# Reading a nanobody interface through its substitutions

The target is an immunity protein from the Klebsiella/Raoultella group, or possibly one domain of it.

Target sequence: MSDIELERFKTMLREESIDDLLTALAYKMPLHRLDPLIIRGRTEHITNSELIESFDRLYKAGILMTGENGQVVKGPKWVEPEFVKTEKYFPHPR

Starting nanobody, numbered sequentially like the target: DVQLQASGGGSVQAGGSLRLSCVASQNLEFMFSVGWYRQVPGSQRERVALIDNDNPSYAGSVEGRFTISRDNAKNSIYLQMNNLKPEDSAVYYCRAEGFNTYWGQGTQVTVSS

The predicted pose of the binder on its target:
Amino acid sequence: MSDIELERFKTMLREESIDDLLTALAYKMPLHRLDPLIIRGRTEHITNSELIESFDRLYKAGILMTGENGQVVKGPKWVEPEFVKTEKYFPHPR
Amino acid sequence: DVQLQASGGGSVQAGGSLRLSCVASQNLEFMFSVGWYRQVPGSQRERVALIDNDNPSYAGSVEGRFTISRDNAKNSIYLQMNNLKPEDSAVYYCRAEGFNTYWGQGTQVTVSS
């Protein structure tokens, strides 16, 4: 990730809701790497319980689920967050 | 931009081993997927090994012989290749995918009988 991309990523981690961040990232990056990034990226102090509660909401809603290898995958009700759809921080992949 | 530089290729006798390295210029820890692909002239580039969301997987032809690993602190991706066969001869390319996709320039592996 370039320095410019990294600054956009930090802005995204700071400004988007925890639910939307997990929806966009948790199936792409394991939680043990993603949790520290979210916690360090926020200006307010957030607790591990806030992350766990967000994860629980997304699982109960069918947005995320556990795959065959125990990894997080997209659930049957997964919907792309608005900041991804609008390419707010990053261009759509080609 | 992120640059990927692959190295560690060379010539080896069948049954030998090689270790490929791929160094990212920055920020490997933010990549969602890293891997190795290979290509022989006249063929399409094929997947050899991938770490996707920390889950490694391999092409069937190399499973049990090759091991992919990643070291984010060193911005490096590795491919340990054991029990090499002539059919493993190819140019090997590393790949990293985050919000963008990056490819290395390749390193030649030649396995002789």

Every structure and outcome here is a computer prediction of the interface, not a laboratory measurement.

## F to L at position 32, N to Y at position 100

The binder's F32, in CDR1, rests against target L25, K28 and M29, while N100, in CDR3, hydrogen-bonds to target E5. What happens when the first shrinks and the second grows?

Prediction: The variant scores below the starting design, which remains the working design. No reliable binding arrangement emerges; reduced packing or a lost hydrogen bond could be responsible.

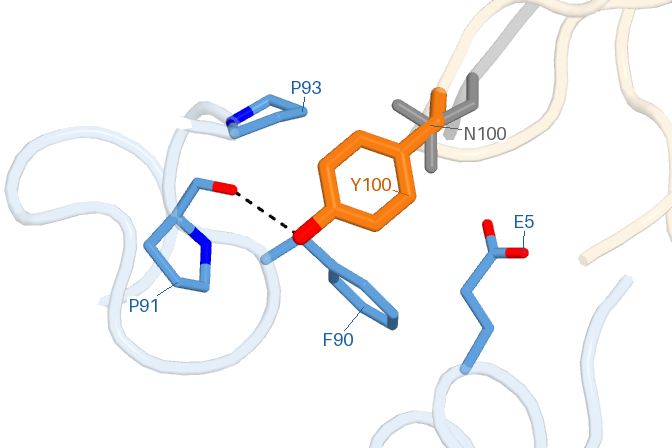
N to Y at position 100 near target E5, F90, P91 and P93, with the old side chain gray, the new one orange and target residues blue. These views use one predicted model apiece and draw its polar contacts as dashes; the text follows the consensus of the predictions, so the two can differ.

## F to D at position 32, N to F at position 55

Binder N55, in CDR2, only grazes target N69. Can a ring there accompany an acid on F32's patch of L25, K28 and M29?

Prediction: The pair is predicted to weaken binding sharply, and placement is uncertain. Aspartate probably suits this largely nonpolar patch poorly, despite the nearby lysine.

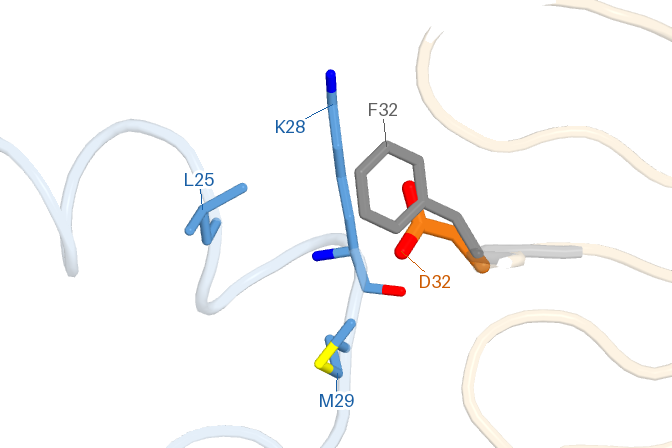
F to D at position 32, overlaid on the earlier pose, beside target L25, K28 and M29.

## E to S at position 29, N to S at position 100

Binder E29, in CDR1, makes a backbone hydrogen bond to target R33, and N100 bonds to target E5. Will small serines serve?

Prediction: They score below the working design, without a dependable pose. Serine keeps the backbone groups, so side-chain charge or reach may matter.

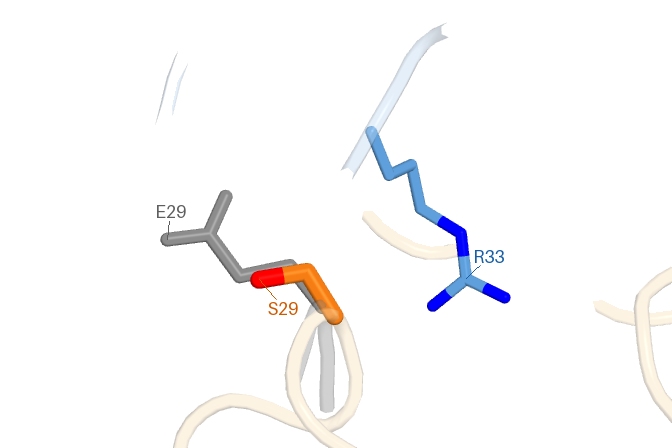
E to S at position 29 beside target R33.

## N to R at position 55, N to L at position 100

Binder N55 brushes target N69, and N100 bonds to target E5. What do a positive charge and a nonpolar side chain bring?

Prediction: Together they are predicted to diminish binding, with no clear docking. Leucine cannot keep the side-chain hydrogen bond, one possible cost.

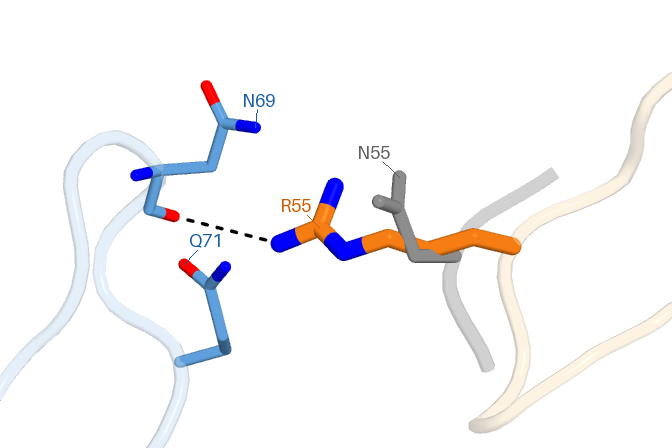
N to R at position 55 near target N69 and Q71.

## F to N at position 32, Y to D at position 102

Binder F32 covers target L25, K28 and M29; Y102, in CDR3, hydrogen-bonds to target E5. Can short polar residues replace both rings?

Prediction: This variant scores far below the working design and cannot be placed reliably. Asparagine offers little nonpolar surface, and aspartate may repel E5.

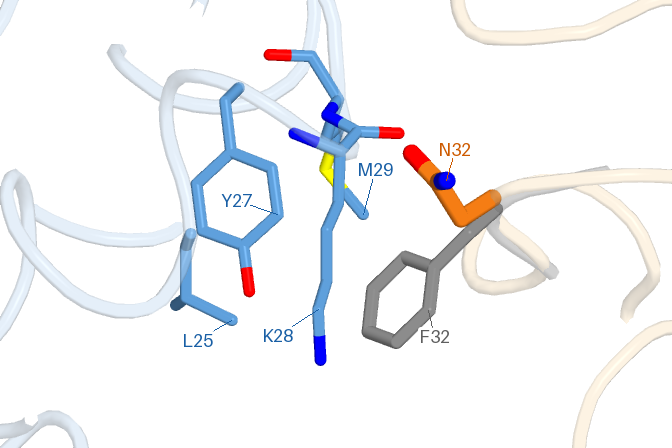
F to N at position 32, overlaid on the earlier pose, near target L25, Y27, K28 and M29.

## F to I at position 30, F to A at position 99

In CDR1, binder F30 contacts target M1, L6, F9 and L37; in CDR3, F99 contacts target M1, F9 and F90. How does trimming both play out?

Prediction: Modelled binding weakens greatly, and the pose is unresolved. Alanine removes nearly all of F99's bulk, making it the likelier cause.

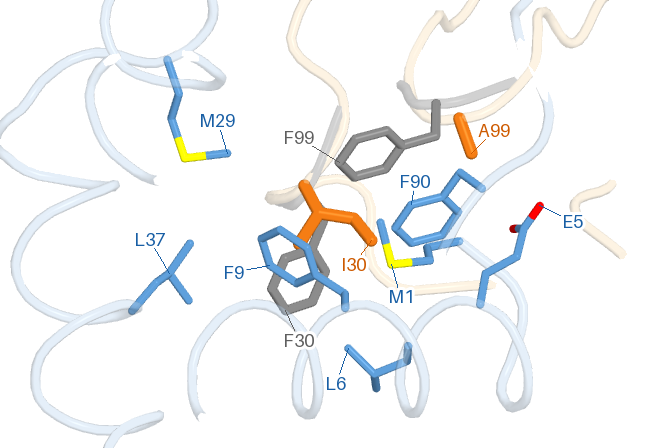
F to I at position 30 and F to A at position 99, overlaid on the earlier pose, among target M1, L6, F9, L37 and F90.

## F to Y at position 32, N to I at position 53

Binder F32 shares target K28 and M29 with N53, a CDR2 residue that hydrogen-bonds to the backbone of target Y27 and M29. What if the ring gains a hydroxyl and the amide turns nonpolar?

Prediction: The variant falls far below the working design, with no trustworthy placement. Isoleucine cannot make the amide's bonds, and the hydroxyl may fit poorly.

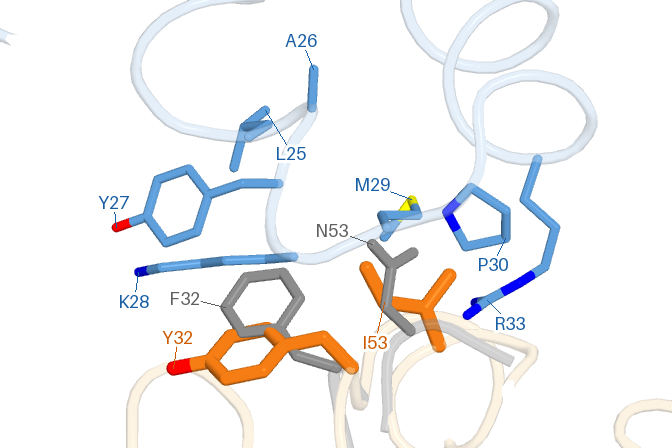
F to Y at position 32 and N to I at position 53, overlaid on the earlier pose, near target L25, Y27, K28 and M29.

## F to I at position 30, M to Y at position 31

Binder F30 lies against target M1, L6, F9 and L37, while M31 skims target M1 and R33. What follows from moving the aromatic ring along one position?

Prediction: This is predicted to strengthen binding, and it becomes the working design. The pose shifts: I30 meets target E5, L6 and F9, and Y31 makes a backbone hydrogen bond to R33. Binder V2 and N27 leave M1, Q26 reaches target D3, and E29 gains contact with L37 and a salt bridge to R40. The smaller isoleucine may allow this reseating, though neither substitution is tested alone.

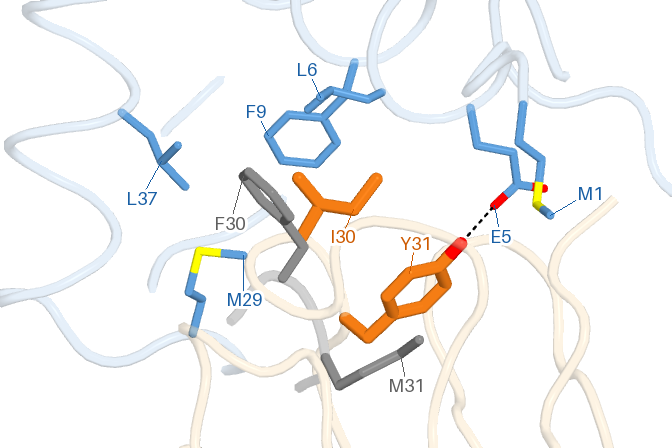
F to I at position 30 and M to Y at position 31 near target M1, E5, L6, F9 and L37.

## F to R at position 32, D to R at position 54

Binder F32 still covers target L25, K28 and M29. In CDR2, D54 touches target P30, hydrogen-bonds to H32 and forms a salt bridge with R33. How do arginines fare?

Prediction: They score far below the working design, leaving docking uncertain. Repulsion from target K28 and R33 is a plausible reason.

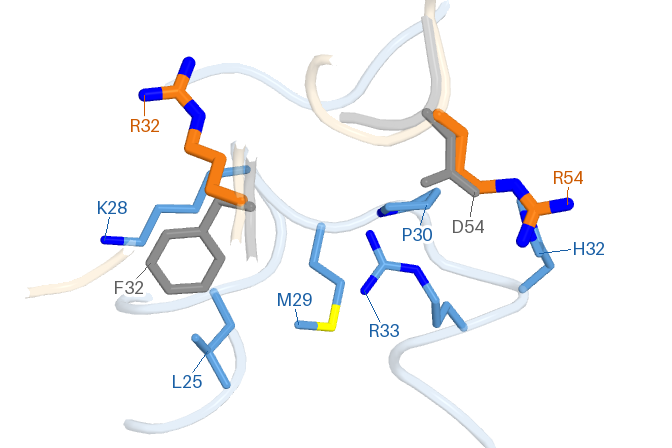
F to R at position 32 and D to R at position 54, overlaid on the earlier pose, near target L25, K28, M29, H32 and R33.

## E to D at position 29, F to T at position 99

Binder E29 engages target R33, L37 and R40, and F99 now nestles among target F9, M12, L25 and F90. Are shorter side chains enough?

Prediction: Expected binding diminishes steeply, and no convincing pose appears. Threonine probably underfills the hydrophobic pocket, while aspartate may fall short of R40.

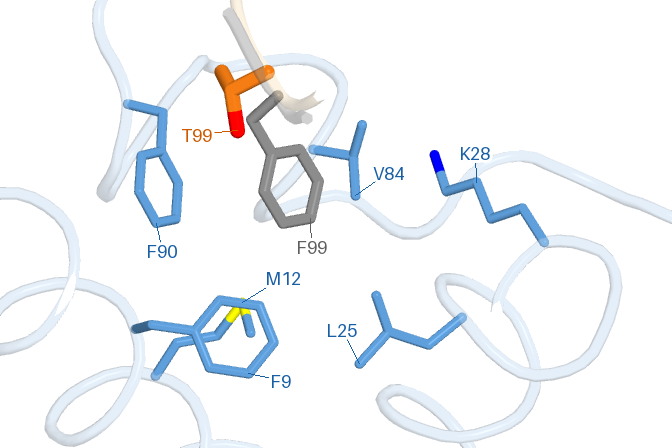
F to T at position 99, overlaid on the earlier pose, among target F9, M12, L25, V84 and F90.

## Q to T at position 26, N to V at position 27

In CDR1, binder Q26 touches target D3 and bonds to the backbone of S2; N27 hardly reaches target L6. What do compact, branched residues do here?

Prediction: The pair is predicted to boost binding and joins the working design. T26 hydrogen-bonds to D3 and V27 settles against L6, although binder E29 loses its contact with L37. Matching a hydroxyl to an acid and a nonpolar group to a leucine may explain the gain.

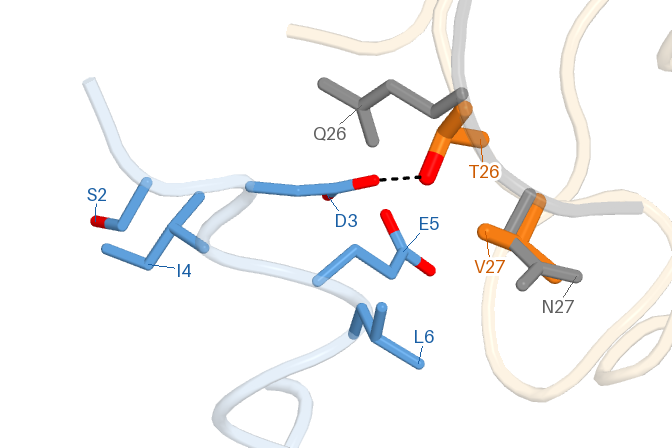
Q to T at position 26 and N to V at position 27 beside target S2, D3, E5 and L6.

## E to R at position 29, F to Y at position 32

Binder E29 leans on target R33 and bonds to it through the backbone; F32 sits on target L25, K28 and M29. What comes of a reversed charge and an added hydroxyl?

Prediction: The variant scores well below the working design, with placement in doubt. Arginine may be repelled by target R33 and R40, and tyrosine is again a suspect.

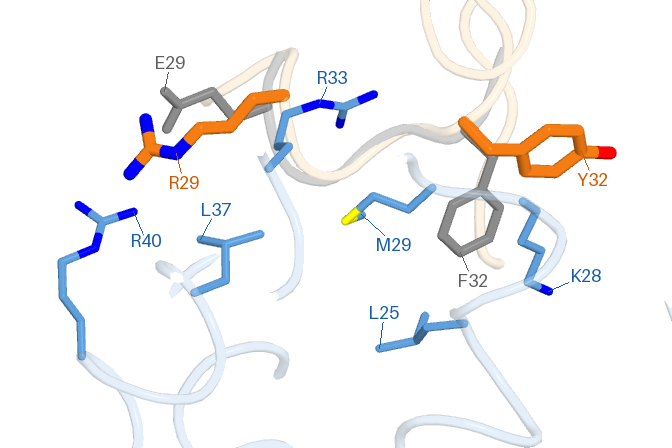
E to R at position 29 and F to Y at position 32, overlaid on the earlier pose, near target L25, K28, M29, R33 and R40.

## F to W at position 99, N to L at position 100

Binder F99 contacts target F9, M12, L25, V84 and F90, while N100 now only brushes target E5, F90, P91 and H92. Does more hydrophobic bulk help?

Prediction: It is predicted to weaken binding greatly. Yet W99 keeps the same partners and L100 rests on H92, so the contacts do not explain the drop.

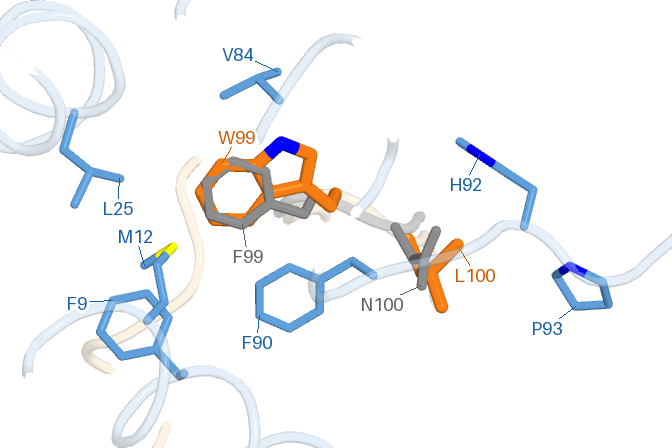
F to W at position 99 and N to L at position 100 among target F9, M12, L25, V84, F90 and H92.

## Y to L at position 31, Y to F at position 102

Binder Y31 bonds to target R33 through the backbone; Y102 both touches and hydrogen-bonds to target E5. What happens without either hydroxyl?

Prediction: This variant scores above the working design and replaces it. L31 keeps the backbone bond, and F102 stays against E5 without a hydrogen bond. Binder N100 gains a bond to the backbone of target P91, while D54 loses its bond to H32. Both hydroxyls seem dispensable, though the source of the gain is unclear.

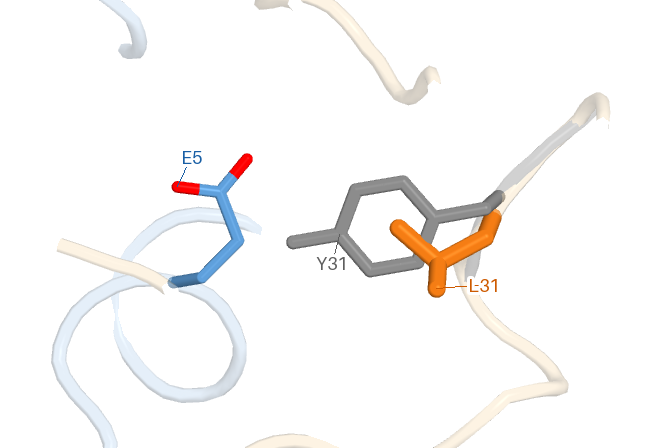
Y to L at position 31, with target E5 drawn.

## E to P at position 29, F to A at position 102

Binder E29 holds target R33 through side-chain contact and a backbone bond, and F102 lies against target E5. Can proline and alanine stand in?

Prediction: Computed binding diminishes sharply, with no secure pose. Proline may distort CDR1, and alanine gives up the ring's contact surface.

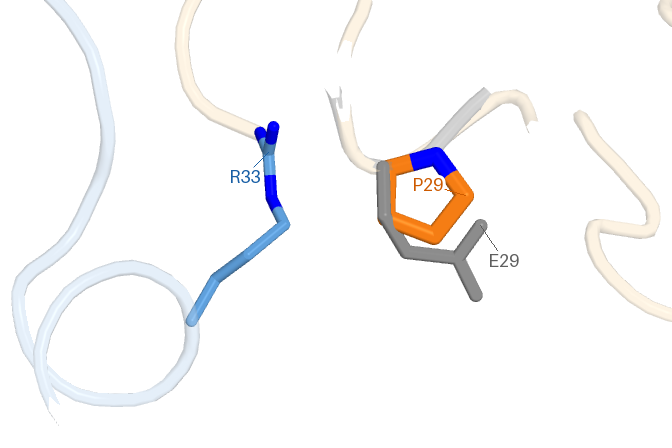
E to P at position 29, overlaid on the earlier pose, beside target R33.

## L to E at position 31, F to L at position 102

Binder L31 makes its backbone bond to target R33, and F102 contacts target E5. How do an acid and a leucine compare?

Prediction: They score far below the working design, and docking is unreliable. Methionine, tyrosine and leucine are all accommodated at position 31, so charge may be unwelcome there; losing the ring at 102 may also hurt.

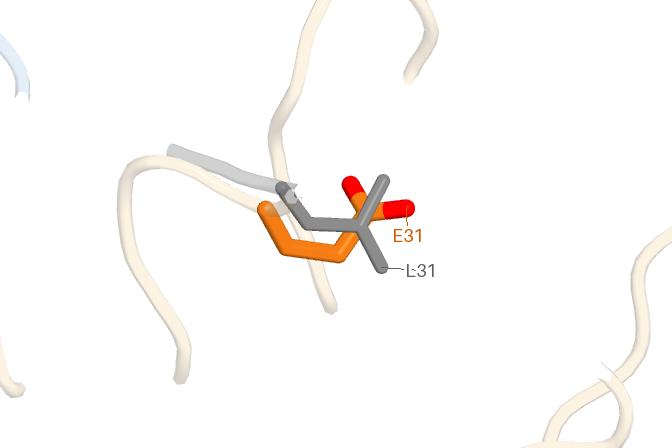
L to E at position 31, with no target residue close enough to draw.

## F to Q at position 99, F to L at position 102

Binder F99 sits among target F9, M12, L25 and F90, with F102 against target E5. Can CDR3 do without these rings?

Prediction: The change is predicted to weaken binding severely, leaving no credible placement. Polar glutamine is probably a poor match for the pocket, and leucine lacks the ring's flat face.

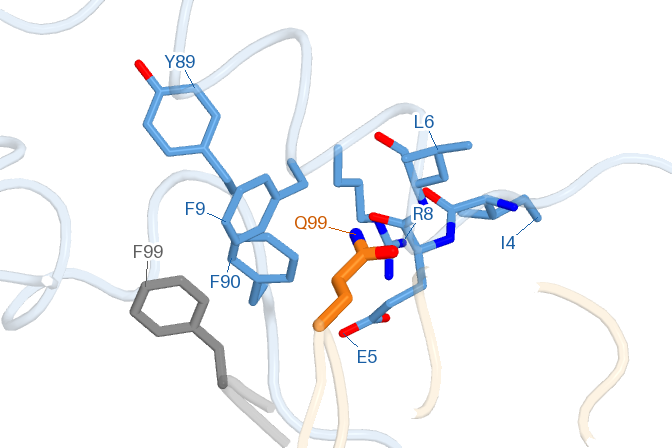
F to Q at position 99, overlaid on the earlier pose, near target E5, R8, F9, Y89 and F90.

## T to N at position 26, I to Y at position 30

Binder T26 hydrogen-bonds to target D3, and I30 meets target E5, L6 and F9. What do an amide and a larger ring offer?

Prediction: The variant ends far below the working design. N26 trades D3 for backbone bonds to target M1 and S2, also touching L6. Y30 contacts M1, L6, F9 and L37, as the original phenylalanine does, and binder E29 bridges to R40 but stops leaning on R33. A ring at 30 may pull the loop toward its less favorable starting arrangement.

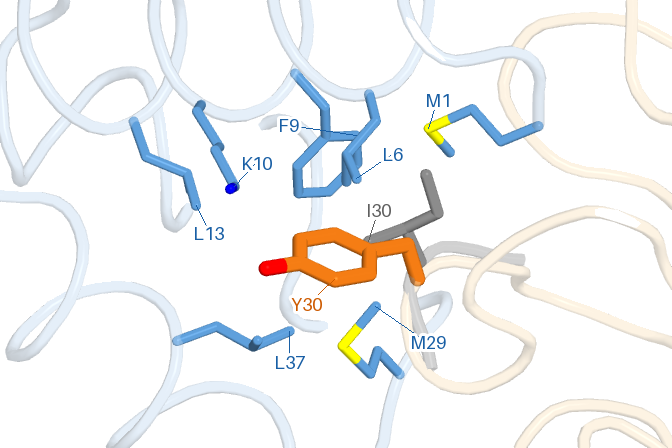
I to Y at position 30 among target M1, L6, F9 and L37.

## L to I at position 28, D to E at position 54

Binder L28, in CDR1, grazes target R33, while D54 touches target P30 and forms a salt bridge with R33. Do such conservative substitutions matter?

Prediction: They are predicted to diminish binding greatly. I28 still grazes R33, and E54 keeps both contacts and adds a bond to H32, but binder N53 loses its bond to the backbone of target M29. The longer acid may displace CDR2, though this only partly explains so large a drop.

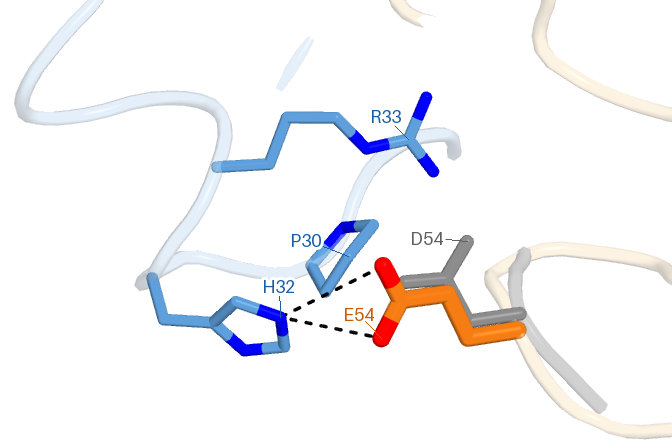
D to E at position 54 beside target P30, H32 and R33.

## What this target wants from a binder

The best design carries T26, V27, I30, L31 and F102. It scores far above the start, with a confidently predicted interface.

Final sequence: DVQLQASGGGSVQAGGSLRLSCVASTVLEILFSVGWYRQVPGSQRERVALIDNDNPSYAGSVEGRFTISRDNAKNSIYLQMNNLKPEDSAVYYCRAEGFNTFWGQGTQVTVSS

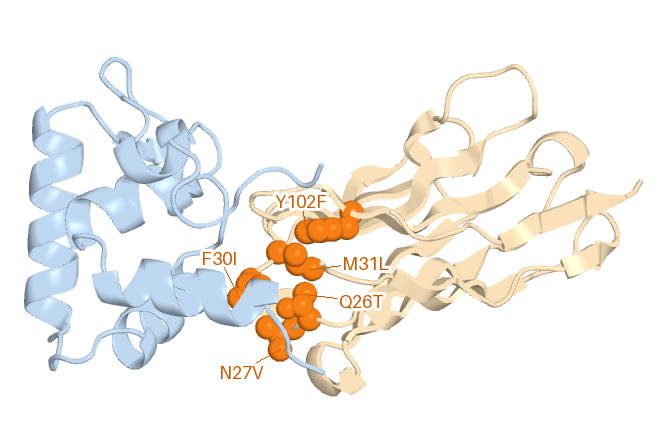
The final complex, with the target pale blue, the binder pale orange and side chains that differ from the start as orange spheres.

Because substitutions come in pairs, preferences at single positions are inferences. The predictions favor phenylalanine at binder position 32, against target L25, K28 and M29, and at 99, among F9, M12, L25 and F90. Every variant replacing either scores lower, even with another aromatic residue.

Along the target's N-terminal stretch, they favor compact residues: T26 bonding to D3, V27 against L6, and I30 against E5, L6 and F9. An uncharged residue suits position 31, and a ring, with no need for a hydroxyl, suits 102.

The favored polar contacts come from binder N53 to the backbone of target Y27 and M29, from N100 to P91 and H92, and from E29 and D54 to R33. The predictions argue against positive charge near R33, small or polar replacements for the key rings, renewed bulk at 30 and a longer acid at 54.